Interviewer: What surface does the binder cover on this target, the mini-circle protein from Actinomycetes?

Designer: A mostly helical face, where leucines, isoleucines and valines lie among charged side chains. Every structure and every effect on binding here is computed, not measured.

Interviewer: The target sequence is: MPDDVARTPAVPSGTSLIGLLRHLAGVELNWFLWAYAGEGDEPWDDEPAVLDGDTVPAAAAAYRDAVRRADAVVLGCDDLERPGARSLRETAPPSMRWVLVHMIEETGRHAGHADILRELYDGSVGR

The starting design, a 63-residue minibinder, is: SRSEEEREIRFEILEVALRRVERAKKLGVIPPDSSASELVREMAGLSEEEFVAFMAEVLRRLR

Co-folded model of the target and the binder:
Amino acid sequence: MPDDVARTPAVPSGTSLIGLLRHLAGVELNWFLWAYAGEGDEPWDDEPAVLDGDTVPAAAAAYRDAVRRADAVVLGCDDLERPGARSLRETAPPSMRWVLVHMIEETGRHAGHADILRELYDGSVGR
Amino acid sequence: SRSEEEREIRFEILEVALRRVERAKKLGVIPPDSSASELVREMAGLSEEEFVAFMAEVLRRLR
């Protein structure tokens, strides 16, 4: 039952906490490692779906690892304007500058999902 | 409201975004005098008042 609750969508958008963590982990690896750094042959799975055997602690650990690996790519970059190896989109490979802004937007939007933040705000202050 | 574990994880995700904003400022990707809170507010879709209250809490927890 607790695992079912963790797999239930957390907001009206239909995204569960496990699905959110899996999506963000995949997007981190895909933009920073696969696309920019050219690491790996195929893109990582970044679907927000919950898979059998997934748990919140495991998904969180995978996300933390993905962020750590992505940060290493950023710290290793000596020219923010240099295009990466490839693109996840139908565009020329983007620069590190673009990838950084894109991932800030992606992460902020998902972390700050308006319904969740509004619920937290209402519960804490009673305004 | 959600469990304490879920709340902590969502704050951790937001912390990544804020840390990335600060790194982007240091690297010259975005202006150094830009507000990290304003960028995150726009992405989260919050009113200004809601965001001020939320960011005060996040920054308190990040210390």
């Amino acid at each position: 039952m607790p695992d079912d609750v963790a797999r239930t969508p957390a907001v009206p958008s239909g995204t569960s906490l496990i699905g959110l963590l899996r999506h963000l982990a995949g997007v981190e690896l895909n933009w920073f490692l696969w696309a920019y750094a050219g690491e790996g042959d195929e893109p990582w799975d970044d679907e927000p779906a919950v898979l059998d055997g997934d748990t919140v602690p495991a998904a969180a650990a995978a996300y933390r690892d993905a962020v750590r690996r992505a940060d290493a790519v950023v710290l290793g970059c000596d020219d923010l304007e240099r295009p990466g190896a490839r693109s996840l989109r139908e565009t020329a490979p983007p620069s590190m500058r673009w990838v950084l802004v894109h991932m800030i937007e992606e992460t902020g939007r998902h972390a700050g999902h308006a319904d969740i933040l509004r619920e937290l705000y209402d519960g804490s202050v009673g305004r | 409201s959600r469990s304490e574990e879920e709340r902590e994880i969502r704050f951790e995700i937001l912390e990544v975004a804020l840390r990335r904003v600060e790194r982007a400022k240091k690297l010259g990707v975005i202006p150094p005098d830009s507000s990290a809170s304003e960028l995150v507010r726009e992405m989260a879709g919050l009113s200004e008042e809601e965001f001020v209250a939320f960011m005060a809490e996040v920054l308190r927890r990040l210390r």

The first trial swaps I13T and L46F into the binder. Is the prediction weaker or stronger?

Designer: Much weaker, so the start remains the running best. I13, in the binder's first helix, nestles among the target's L20, L21, L24, Y63 and A111, while loop residue L46 has no lasting contact. The variant can't be placed reliably. Smaller, polar threonine probably suits that greasy pocket poorly, though L46F may contribute.

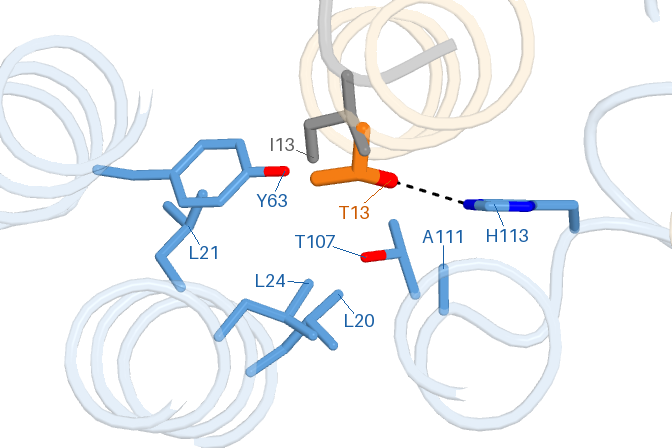
I13T near the target's L20, L21, L24 and Y63, with the old side chain gray, the new one orange and target residues blue. Dashes in these pictures mark polar contacts in a single prediction; only those that persist from model to model count as bonds in the text.

Interviewer: Would E6L with E12S be expected to raise or lower binding?

Designer: Lower it, most likely, so both are dropped. In the first helix, E6 only grazes the target's A10 and L17, but E12 lies against its R64 and forms a salt bridge. Serine can't supply that charge, a plausible cost, although the variant's placement is too uncertain to tell.

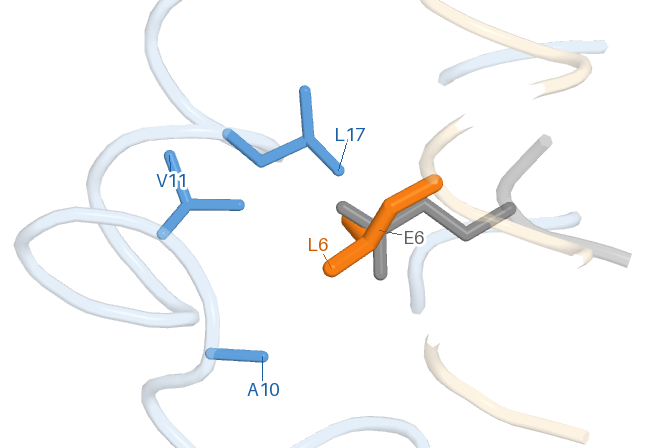
E6L beside the target's A10, V11 and L17.

Interviewer: Does the G28Q variant hold on more tightly in the model?

Designer: Seemingly not; its grip stays similar, and glycine stays. This binder loop position hydrogen-bonds to the target's R97 through its backbone, which glutamine does equally well.

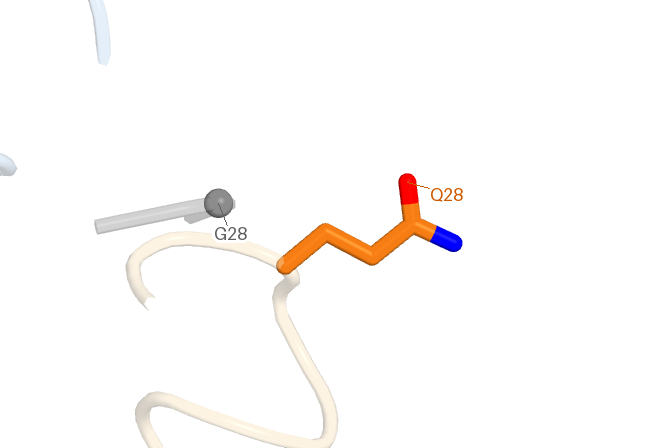
G28Q, with the old binder laid onto the new pose and no target residue close enough to draw.

Interviewer: Is the variant with E15L and E57R a stronger predicted binder?

Designer: Yes, stronger, and it becomes the running best. Neither position, in the first and third helices, steadily touches the target before or after. The binder shifts: its V29 gains the target's L100, while its R19 loses a salt bridge to D71 and its M43 eases off G108. These contacts don't explain the gain.

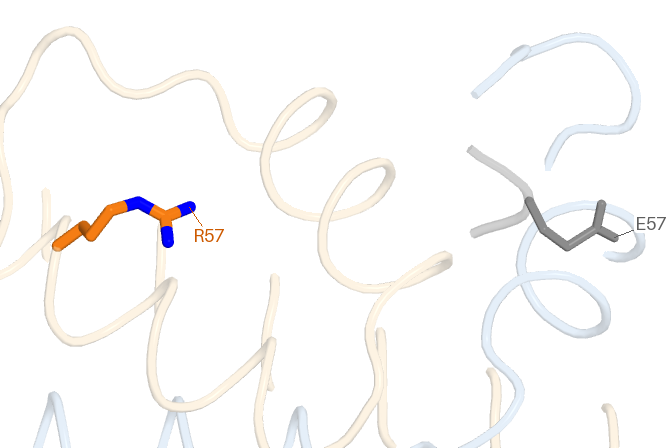
E57R, with the old binder overlaid on the new pose and no target residue within drawing range.

Interviewer: Weaker or stronger in the model: F11R with M43R?

Designer: Weaker, so neither is kept. Binder position 11, by now without a steady contact, reaches the target's L120 as arginine. In the second helix, M43 brushes the target's G108, and arginine loses even that. The binder also moves, taking its R23 off the target's D71. Either swap could be responsible.

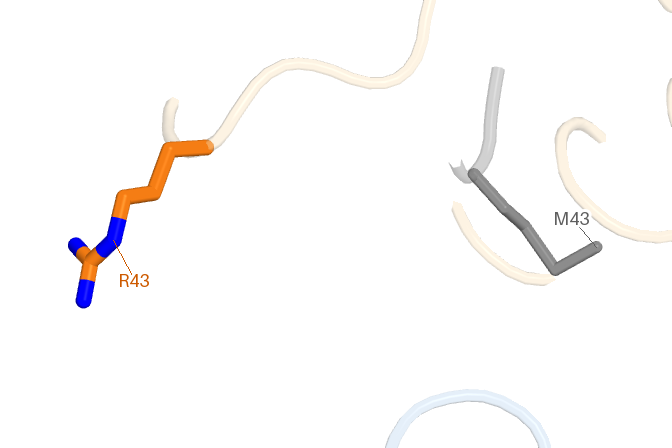
M43R, with the old binder superposed on the new pose and no target residue near enough to show.

Interviewer: Relative to the running best, should E6F with A17H raise or lower predicted binding?

Designer: Lower it sharply, most likely, and both are discarded. The binder's E6 rests on the target's L17, and phenylalanine adds L117, R118 and Y121. The binder's A17 sits against T107, and histidine adds I104 and G108, with a hydrogen bond to the I104 backbone. But the binder shifts, and its R10 trades a hydrogen bond to the target's H110 backbone for a salt bridge with D115, near the like-charged R118. The extra bulk may push the first helix out of a better fit.

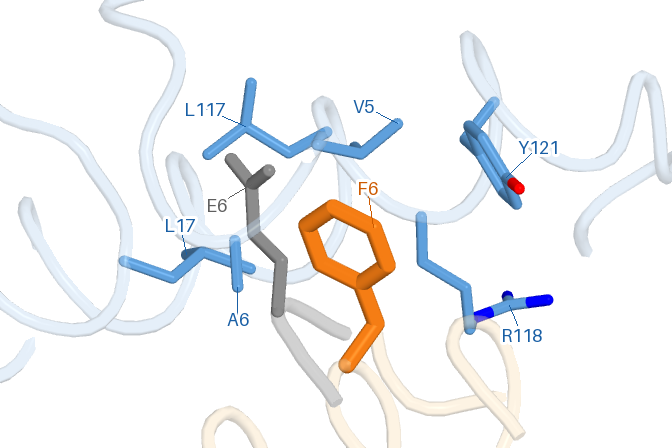
E6F among the target's L17, L117, R118 and Y121.

Interviewer: Do S1A and E5D tighten the modelled grip?

Designer: Seemingly not; it loosens, and the running best stands. The binder's first residue makes no steady contact either way. Its E5 leans on the target's V56, and aspartate, a carbon shorter, doesn't. That lost reach may matter, though the binder also shifts and its R23 leaves D71.

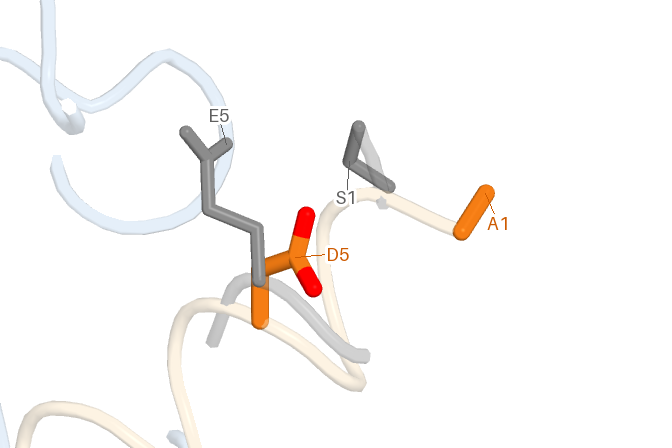
E5D and S1A, with the old binder laid onto the new pose and no target residue close enough to draw.

Interviewer: Is the variant with F11L and E12S predicted to be stronger?

Designer: No, weaker, so it is set aside. Binder position 11 has no stable partner with either side chain. Serine at 12 gives up both packing and salt bridge with the target's R64, and R23 again leaves D71. Both E12S variants suffer, which points toward the glutamate without isolating it.

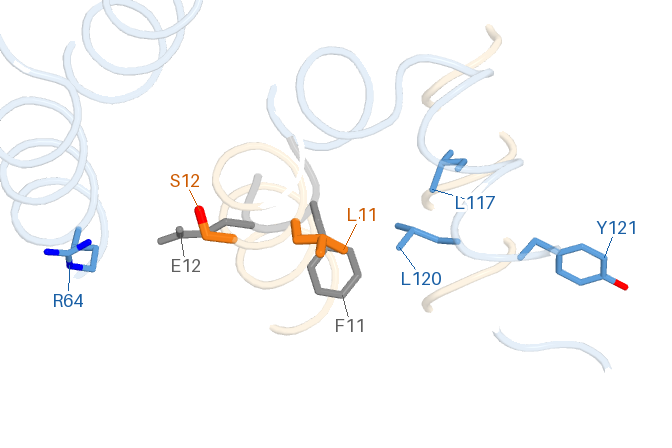
F11L and E12S with the target's R64, L117, L120 and Y121.

Interviewer: R20E with V52A: weaker or stronger, as computed?

Designer: Far weaker, and neither carries forward. The binder's R20, in the first helix, bridges to the target's E28 and D71 and lies against F32 and I104. V52, in the third helix, has no steady contact. No trustworthy pose emerges, but a glutamate between those acids would presumably be repelled.

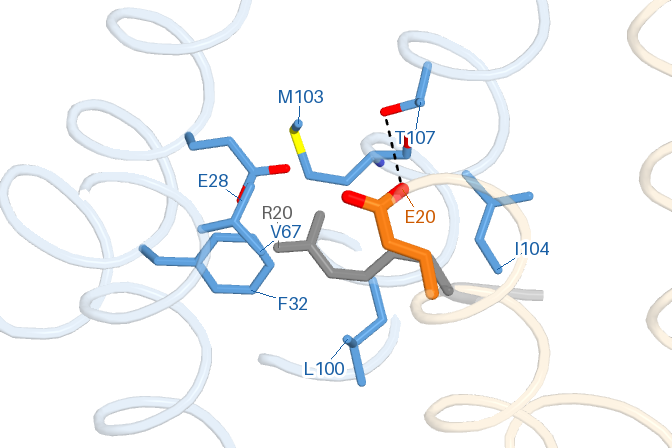
R20E near the target's E28, F32 and I104.

Interviewer: Would R7E with L27M be expected to raise or lower binding?

Designer: Raise it, most likely, giving a new running best. At the end of the first helix, L27 only skims the target's V74, L80 and L100, whereas flexible methionine settles against them. Position 7 loses its contact with the target's L120, and as the binder shifts, its R10, R23 and V29 also shed contacts. Better filling of that hydrophobic patch may outweigh the losses, but the swaps aren't separated.

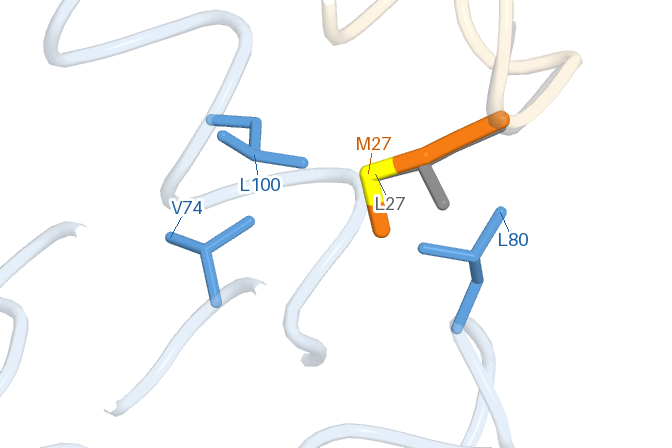
L27M beside the target's V74, L80 and L100.

Interviewer: With R10V and V29A, does the modelled binder hold on more tightly?

Designer: Seemingly yes, and both join the running best. R10 grazes the target's A111, and valine lightly touches A111, A114 and D115. In the loop, V29 rests on the target's L80 and R97; alanine keeps L80 and makes a backbone hydrogen bond to R97. The binder's E12 and M43 also gain packing on R64 and G108, respectively. Smaller side chains may let it sit closer.

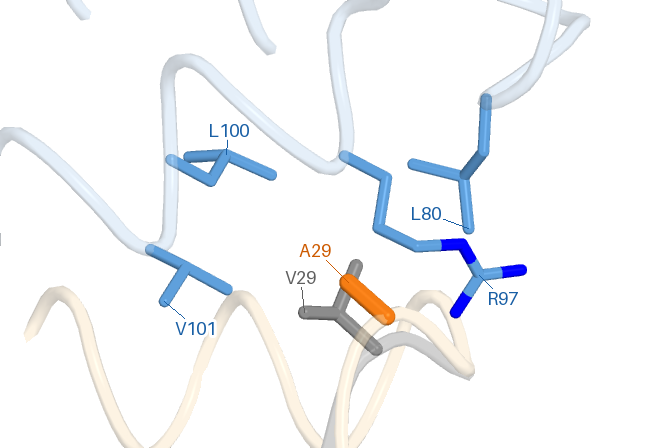
V29A with the target's L80, R97, L100 and V101.

Interviewer: Is the R2M variant a stronger predicted binder?

Designer: No, it binds about as well in the model, so arginine stays. Near the binder's tip, R2 brushes the target's D122, and methionine lies against R118 instead. This peripheral exchange seems to matter little.

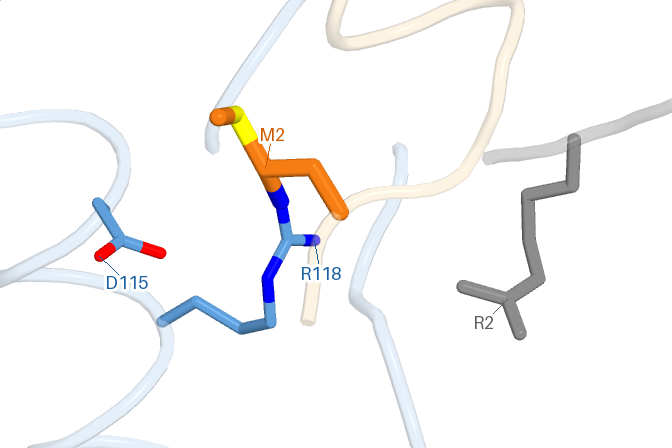
R2M near the target's D115 and R118, with the old binder laid onto the new pose.

Interviewer: Weaker or stronger in the prediction: M43E?

Designer: Stronger, and it becomes the running best. The binder's M43 now contacts the target's I104, E105 and G108. Glutamate keeps E105 and G108, but puts its negative charge near that of E105, which would normally be unfavorable. The contacts don't account for this gain.

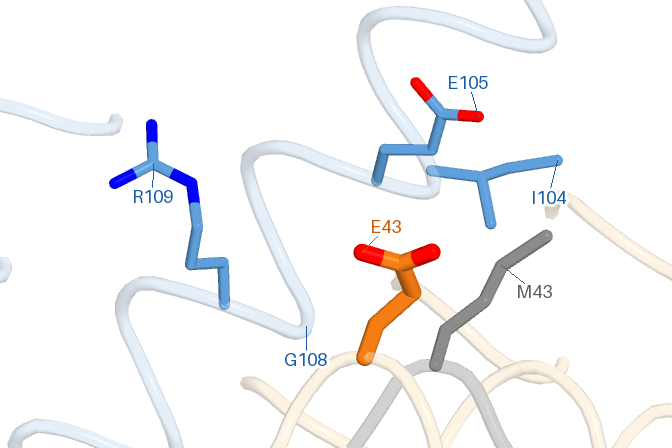
M43E beside the target's I104, E105, G108 and R109.

Interviewer: Would I9M with E12D be expected to raise or lower binding?

Designer: Lower it greatly, most likely, so neither stays. Methionine at 9 keeps isoleucine's target partners, L17, L21 and V56. Aspartate at 12 keeps the R64 salt bridge but loses the packing. The binder's E5 and V10 gain contacts, yet its I13 loses the target's L20 and Y63. These conservative swaps may together unseat I13.

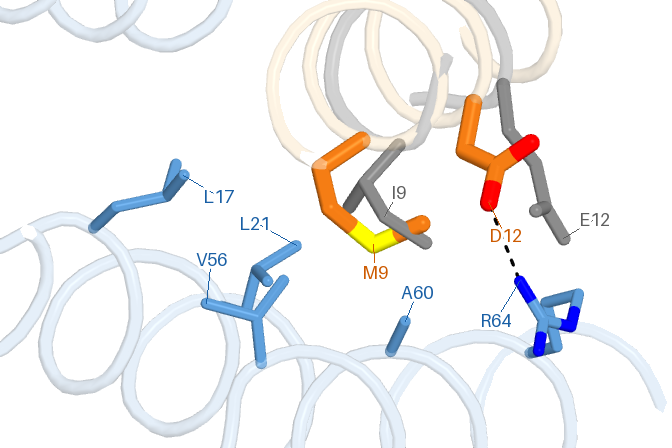
I9M and E12D with the target's L17, L21, V56 and R64.

Interviewer: Does E43Q give a tighter modelled grip?

Designer: Seemingly not; it loosens a great deal, so glutamate stays. Glutamine touches the same target residues, E105 and G108, without the like-charge pairing. Since the two are similar in size, the negative charge itself appears useful. The target's nearby R109 might attract it, but no salt bridge is seen.

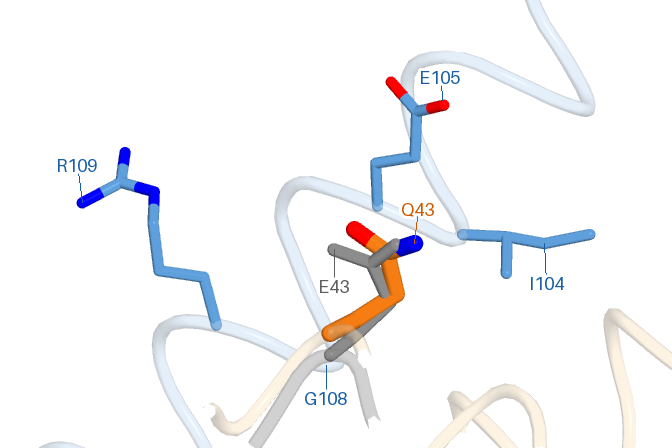
E43Q beside the target's I104, E105, G108 and R109.

Interviewer: Is the variant with R20F and R57F predicted to be stronger?

Designer: No, far weaker, and the running best stands. Phenylalanine at 20 lies against the target's E28, F32 and M103 but can't form arginine's salt bridges. Position 57 loses a faint touch on L120. As the binder shifts, its V16 and E50 gain contacts, but I13 loses the target's Y63 and L14 loses A111. As with R20E, removing the positive charge is the likely cause, though neither trial isolates it.

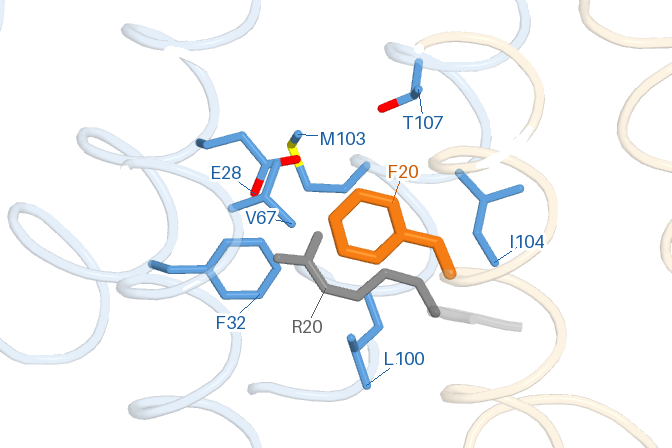
R20F among the target's E28, F32, M103 and I104.

Interviewer: Which design is best overall?

Designer: The one carrying R7E, R10V, E15L, L27M, V29A, M43E and E57R. It is predicted to bind far better than the start, with a confidently modelled interface.

Its sequence is: SRSEEEEEIVFEILLVALRRVERAKKMGAIPPDSSASELVREEAGLSEEEFVAFMARVLRRLR

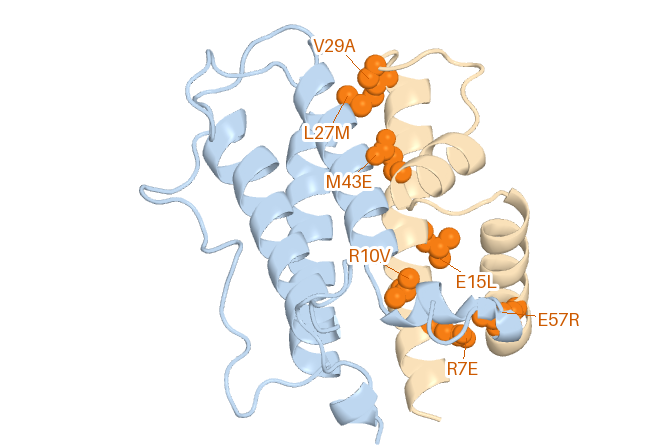
The whole final complex, with the target pale blue, the binder pale orange and side chains that differ from the start as orange spheres.

Interviewer: What does this target want from a binder?

Designer: The predictions favor a first helix with hydrophobic I9, I13 and V16 along the target's L17, L20, L21, L24 and Y63, and a small residue at 17 against T107. They favor glutamate at 12 for the target's R64, and arginine at 20 for E28 and D71. Beyond that, the best design has methionine at 27 against V74, L80 and L100, a loop backbone bonding to R97, glutamate at 43, and F54 on L117 and L120.

They disfavor glutamine at 43 and, judging from paired swaps, a polar residue at 13, shorter side chains at 5 or 12, loss of the charge at 20, and added bulk at 6 and 17 together.